Q: How does a nanobody grip a surface where oily, aromatic side chains lie among lysines and arginine? That is the problem posed by this site on an abortive phage infection protein.

Target: MTNEEAASLIQKLRERELESYRVSKDDFLLFRAVLTKQEDFLSFRGNAQHRGDVIYTYEPGWTK

Starting nanobody: QVQLVESGGGLVQAGGSLRLSCAASGYGVTLLTMGWFRQAPGKEREGVAAMIFADDNTLYADSVKGRFTISRDKGKNTVYLQMDSLKPEDTATYYCAAEYLNPRGNFYEQWGQGTQVTVSS

Here is the predicted structure of the unmutated complex.
């Protein structure tokens, strides 16, 4: 995964083109490094999965 | 696994200040983010501030920019939220949260118990 690919996926989540995205364990740190640079980082929610994958969704004003 | 210990909540007059702290402990973990969320009665939980440990970058909700400051102790896994110019609308339960990797590199999220902040007019 490249930085440009991660930024594109983050934008698709923000625009609701993707409902969710499953980030592999191997891609997690790169994806997260791009995500934490976003002004709206706190609106994204990661959900841990088996084998170290994380599913991200865009949930502005999210609750638990 | 990570344990979070929060402190610093209380009752304060509008225009006043409070400082929240959250200490994280855990063997062999890599902390990624520590931050603060809040929930007022009848409202959804919202993000307030976060510290990104890789580069010490900080993020804030628009409603608190310029009034709240997140910081951390170098060499300790403790973050602070300095809350200045407090308003009644800042009244909420404040939760510390941490994101981390365990020694096997798996992602986890942990939450504190919450601390009450009440701002009177």
């Amino acid at each position: 995964m490249t930085n440009e690919e991660a930024a594109s996926l983050i934008q698709k989540l923000r625009e609701r083109e993707l409902e969710s995205y499953r980030v592999s364990k191997d891609d997690f740190l790169l994806f997260r490094a791009v995500l934490t640079k976003q002004e709206d980082f706190l609106s994204f929610r990661g959900n841990a999965q088996h084998r170290g994958d994380v599913i991200y969704t865009y949930e502005p004003g999210w609750t638990k | 696994q990570v344990q979070l210990v929060e402190s610093g909540g209380g009752l304060v007059q509008a225009g006043g200040s409070l400082r929240l702290s959250c200490a994280a402990s855990g063997y062999g973990v890599t902390l990624l983010t520590m931050g603060w969320f809040r929930q007022a009665p009848g409202k959804e939980r919202e993000g307030v501030a976060a510290m990104i440990f890789a580069d010490d970058n900080t993020l804030y909700a628009d409603s608190v920019k310029g009034r709240f400051t997140i910081s951390r102790d170098k060499g300790k896994n403790t973050v602070y939220l300095q809350m200045d110019s407090l308003k009644p609308e800042d009244t909420a339960t404040y939760y510390c949260a941490a994101e981390y990797l365990n020694p096997r590199g798996n992602f986890y999220e942990q939450w504190g118990q919450g601390t009450q902040v009440t701002v009177s007019s």

A: It must cover the greasy patches without stranding the charges. The structures and binding changes here are all computed, not measured. Each design edits the binder of the best design so far and is compared with it, with numbering sequential along each chain.

Q: Is p.Leu59Phe with p.Gly105Leu favourable for binding?

A: The prediction is neutral, so neither is kept. In CDR2, Leu59 rests on target Phe41, and the larger ring also reaches Thr36 and Leu42. CDR3 position 105 only grazes target Lys25 either way, while binder Leu32 gains a backbone hydrogen bond to target Arg32. The added contact brings no evident gain.

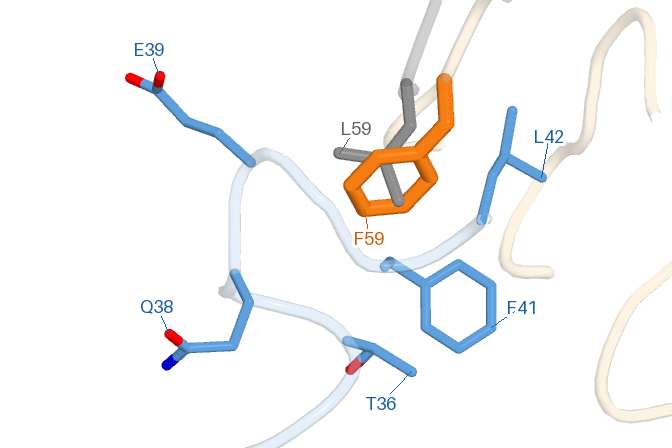
Position 59 in p.Leu59Phe, old side chain gray and new orange, with target Thr36, Phe41 and Leu42 in blue. These views use one predicted model apiece and draw its polar contacts as dashes; the discussion ignores those that don't recur across predictions.

Q: What happens to affinity with p.Leu101Tyr?

A: Predicted affinity falls. Leu101 in CDR3 lies against target Phe28, whereas the tyrosine variant has no reliable bound structure. A longer, polar-tipped ring may fit this spot poorly.

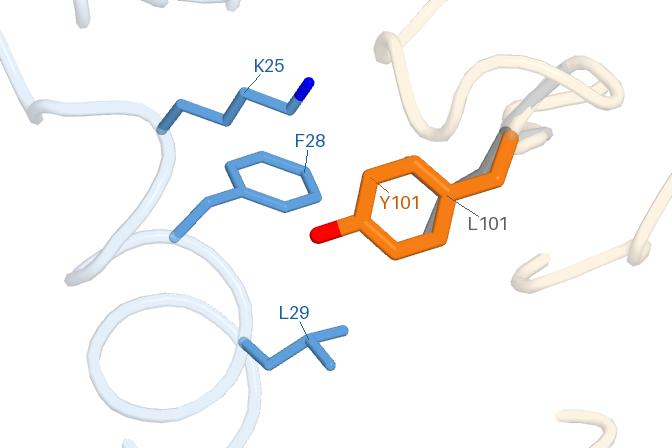
p.Leu101Tyr beside target Lys25, Phe28 and Leu29.

Q: Is p.Ala50Ile with p.Phe107Leu worth synthesizing, going by its predicted affinity?

A: No, it is predicted to bind worse, and its placement is uncertain. Ala50 in CDR2 skims target Leu42, while Phe107 in CDR3 covers target Phe28, Gly46, Ala48 and Val54. Small strand residues like these leave room for a flat ring, which leucine may not fill, though either edit could be responsible.

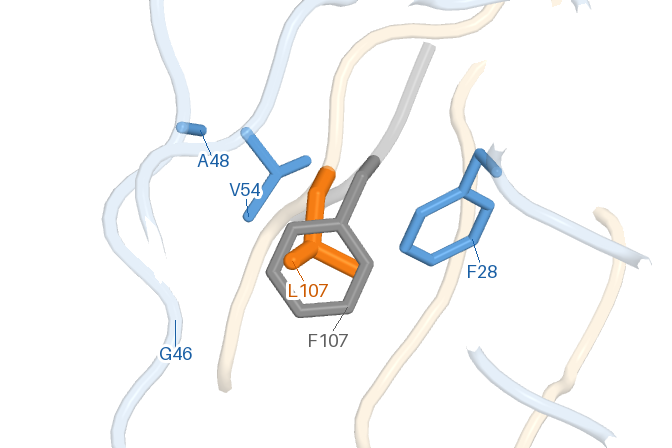
p.Phe107Leu among target Phe28, Gly46, Ala48 and Val54.

Q: Is binding diminished by p.Leu59Asn, p.Glu99Asp, p.Phe107Leu and p.Glu109Gln together?

A: Yes, in the prediction, which finds no dependable pose. Besides changing two hydrophobic contacts, this shortens CDR3's Glu99, which forms a salt bridge with target Arg32. Glu109 only brushes target Trp62. No single edit can be blamed.

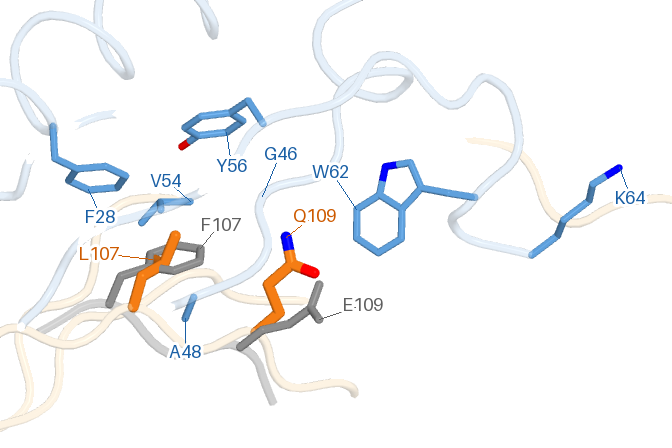
p.Phe107Leu and p.Glu109Gln with target Phe28, Val54 and Trp62.

Q: Would p.Leu59Met with p.Asn106Gly disrupt binding?

A: Yes, disruption is predicted, with no convincing complex. Methionine remains oily enough for target Phe41, but glycine lacks the amide of CDR3's Asn106, a residue that hydrogen-bonds to target Lys25 and sits against Gly52. That loss is a plausible, unproven cause.

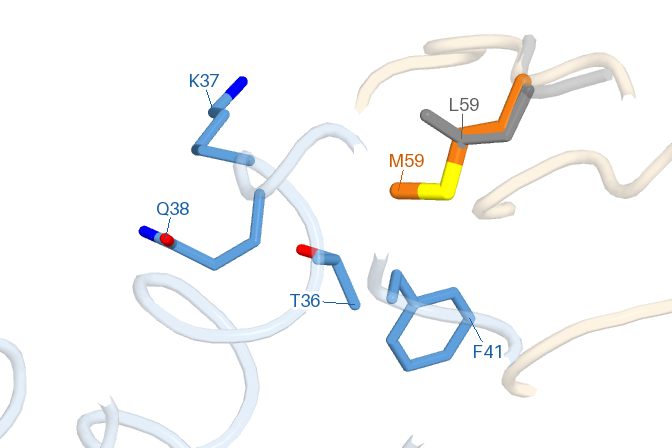
p.Leu59Met near target Thr36 and Phe41.

Q: Are p.Ile52Val, p.Leu101Ile, p.Gly105Arg and p.Phe107His a favourable combination?

A: No, they are computed to be unfavourable, and the pose is unresolved. Ile52 in CDR2 contacts target Thr36 and Phe41. The edits trim it, reshape Leu101, put positive charge near target Lys25 and set a polar ring on a nonpolar patch. Any might contribute.

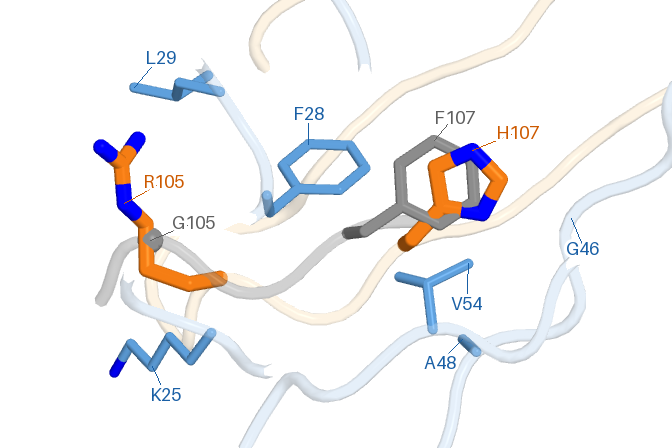
p.Phe107His and p.Gly105Arg with target Lys25, Phe28 and Val54.

Q: How does affinity respond to p.Asn57Pro?

A: It is predicted to fall. Asn57 in CDR2 hardly meets target Thr36, so lost contact explains little. The variant cannot be placed confidently, perhaps because proline constrains the loop's backbone.

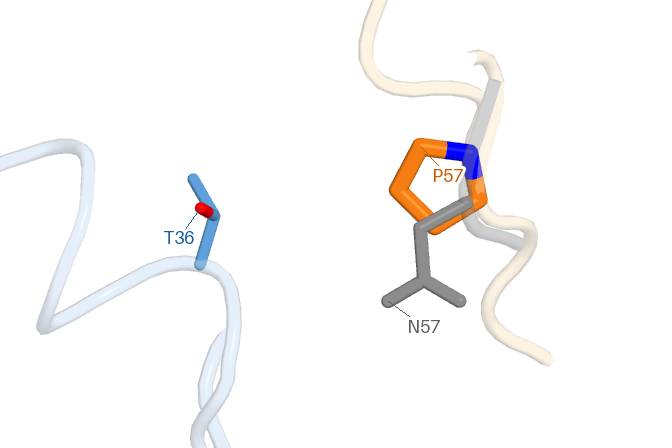
p.Asn57Pro next to target Thr36.

Q: Would p.Arg104Lys with p.Phe107Asn be worth making?

A: No, weaker binding is expected, with no trustworthy pose. CDR3's Arg104 makes a backbone hydrogen bond to target Lys25, which lysine could in principle keep. Suspicion falls more on the small, polar asparagine replacing the ring.

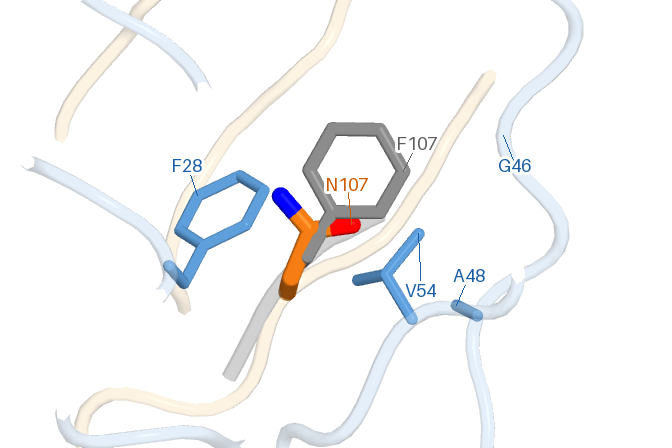
p.Phe107Asn facing target Phe28, Gly46, Ala48 and Val54.

Q: Do p.Leu59Ser, p.Gly105Arg, p.Phe107Leu and p.Glu109Leu diminish binding?

A: Yes, modelled binding is diminished and the pose uncertain. Positions 105 and 109 had little contact, but serine offers target Phe41 less oily surface than Leu59 did, and the Phe107 ring is again missing. The effects cannot be separated.

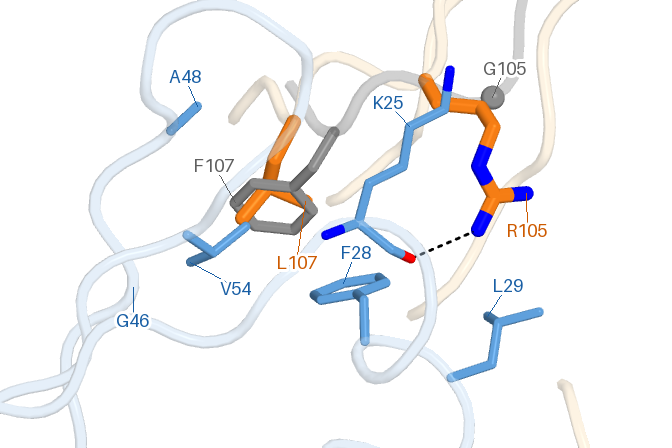
p.Phe107Leu and p.Gly105Arg with target Lys25, Phe28 and Val54.

Q: Would p.Asn57His with p.Gly105Ser disrupt binding?

A: No, they are predicted to enhance it, and this becomes the best design so far. Where asparagine made only glancing contact, His57 lies against target Thr36 and hydrogen-bonds to its backbone. Ser105 still just grazes target Lys25. The contacts point to histidine, though neither edit is tested alone.

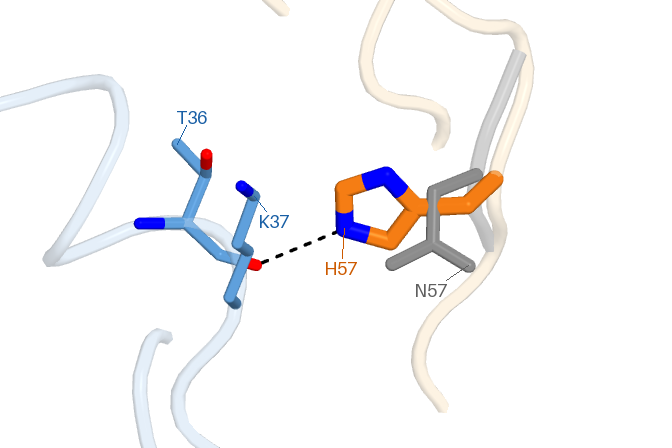
p.Asn57His beside target Thr36 and Lys37.

Q: Is p.Leu59Asn with p.Asn106Trp a favourable change?

A: No, the prediction is unfavourable, without a settled pose. A polar amide replaces the leucine on target Phe41, and a bulky ring replaces the asparagine bonded to target Lys25. Either mismatch could matter.

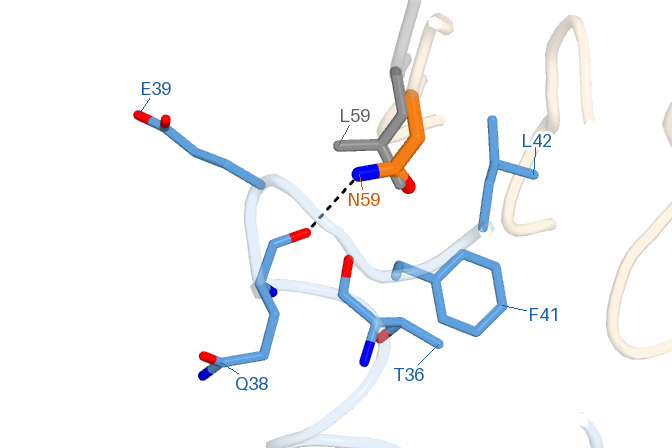
p.Leu59Asn near target Thr36, Phe41 and Leu42.

Q: What does p.Ile52Val alone do to affinity?

A: Predicted affinity holds steady, and Ile52 stays. Valine, one carbon smaller, keeps target Thr36 but loses Phe41, suggesting that this particular contact is dispensable.

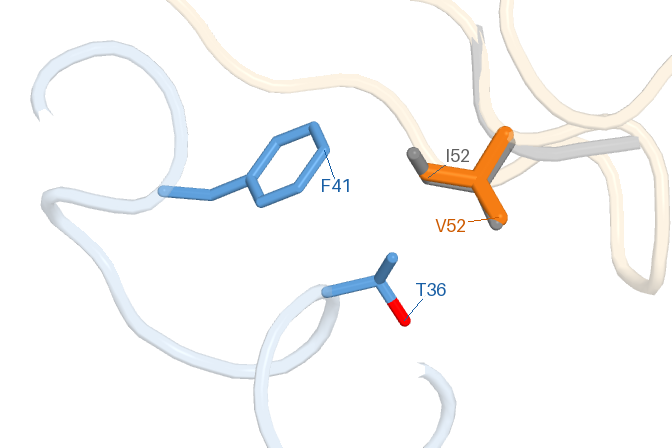
p.Ile52Val with target Thr36 and Phe41.

Q: Is p.Glu99Gly worth synthesizing?

A: No, it is expected to bind far worse, and no reliable pose emerges. Glycine removes the carboxylate paired with target Arg32 and may also loosen the base of CDR3. As a lone edit, it shows that Glu99 matters in this design.

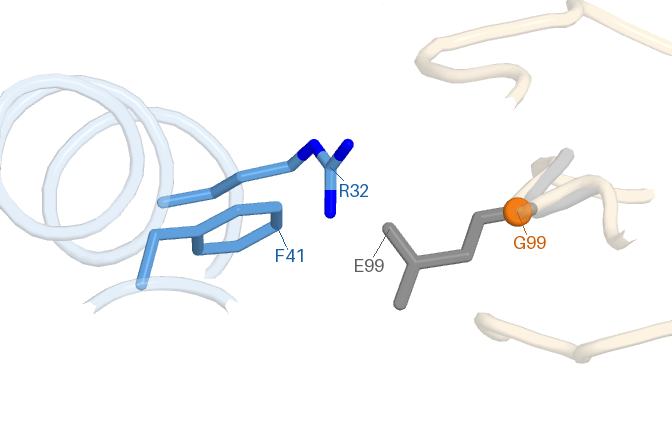
p.Glu99Gly laid onto the earlier design's pose, with target Arg32 and Phe41.

Q: Is binding diminished by p.Thr33Asp?

A: No, predicted binding is enhanced, making this the best design so far. Thr33 in CDR1 hydrogen-bonds to target Arg32, whereas aspartate forms a salt bridge with it and also contacts target Phe41. Pairing the arginine with another negative charge probably explains the gain.

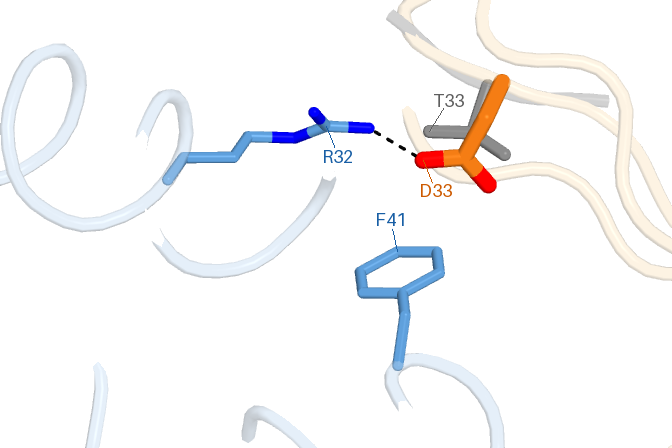
p.Thr33Asp with target Arg32 and Phe41.

Q: Would p.Leu32Phe, p.Ile52Tyr, p.His57Tyr and p.Glu99Tyr disrupt binding?

A: Yes, severely by prediction, leaving no credible pose. Leu32 in CDR1 had nestled against target Phe28 and Arg32, and Ile52 and His57 against Thr36. Larger rings may crowd this helix, and Glu99's charge is gone too.

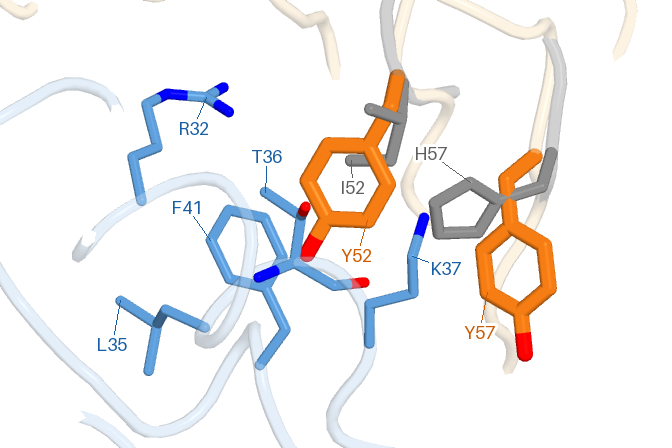
p.Ile52Tyr and p.His57Tyr laid onto the earlier design's pose, with target Arg32, Thr36 and Phe41.

Q: Are p.Leu32Met, p.Leu59Ile, p.Ser105Tyr and p.Tyr108Leu favourable together?

A: No, they are computed to be strongly unfavourable. Yet Met32 keeps target Phe28 and Arg32, Ile59 keeps Phe41 and adds Leu42, and Tyr105 still skims Lys25. CDR3 position 108 has no lasting contact either way. The contacts do not explain the drop.

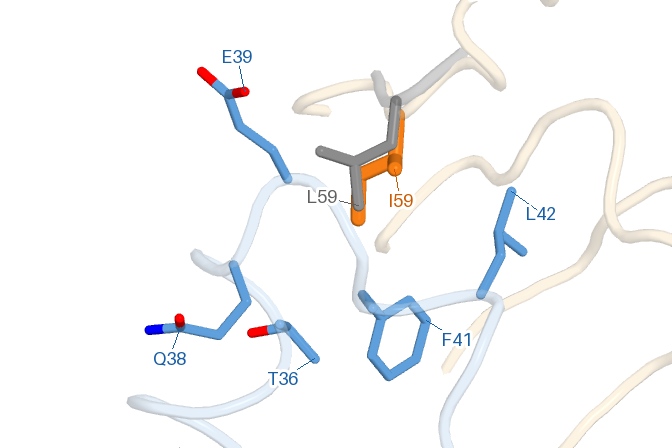
p.Leu59Ile with target Thr36, Phe41 and Leu42.

Q: What happens to affinity with p.Phe53Trp, p.Pro103Glu, p.Ser105Gly and p.Tyr108Gly?

A: Predicted affinity rises greatly, and all four are kept. Position 53 in CDR2 and positions 103 and 108 in CDR3 make no stable target contact before or after. The restored Gly105 only brushes target Lys25, and His57 actually loses its hold on target Thr36. Altered loop shape or charge might help, but these contacts do not account for the gain.

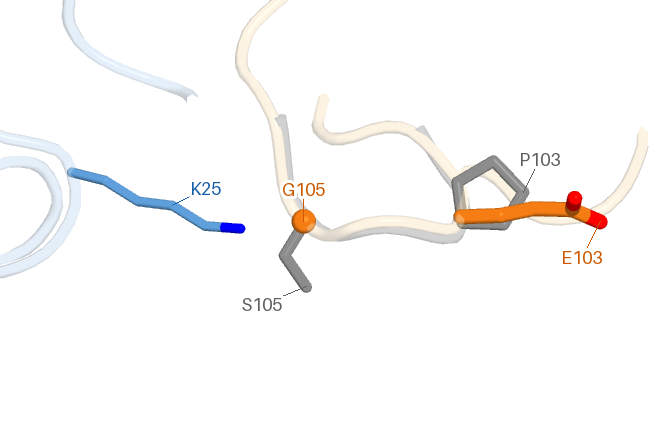
p.Ser105Gly and p.Pro103Glu near target Lys25.

Q: Which design is best overall?

A: This last one, carrying p.Thr33Asp, p.Phe53Trp, p.Asn57His, p.Pro103Glu and p.Tyr108Gly. It is predicted to bind far better than the start, with a confidently modelled interface.

Final nanobody: QVQLVESGGGLVQAGGSLRLSCAASGYGVTLLDMGWFRQAPGKEREGVAAMIWADDHTLYADSVKGRFTISRDKGKNTVYLQMDSLKPEDTATYYCAAEYLNERGNFGEQWGQGTQVTVSS

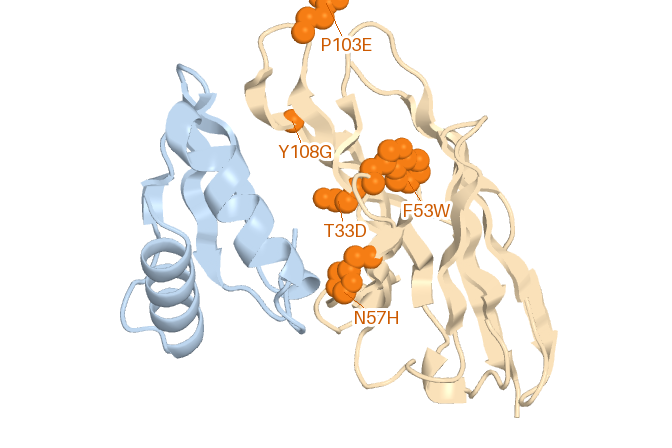
The final complex, target pale blue and binder pale orange, with side chains that differ from the start as orange spheres.

Q: What does this target want from a binder?

A: The predictions favor acidic partners for its basic helix residues: binder Asp33 pairs with target Arg32, and in the final model binder Asp55 pairs with target Lys37. Glu99 is worth retaining because removing it is so costly earlier, although its salt bridge is absent from the final contacts. Target Lys25 takes hydrogen bonds from binder Asn106 and, through backbone, Arg104.

Around these, the predictions favor hydrophobic cover: binder Leu32 and Leu101 on target Phe28, binder Phe107 across Phe28 and the strands, and binder Ile52 and Leu59 on target Phe41, with valine tolerated at 52. Framework residues Phe37, Glu44, Arg45 and Trp111 surround target Trp62.

They disfavor proline at 57, tyrosine at 101 and glycine at 99. Every design replacing Phe107 or Asn106, or making position 59 polar, is also predicted to fare worse, though always with other edits present. More contact alone is no guarantee of gain, and loop residues that hardly touch the target can still matter.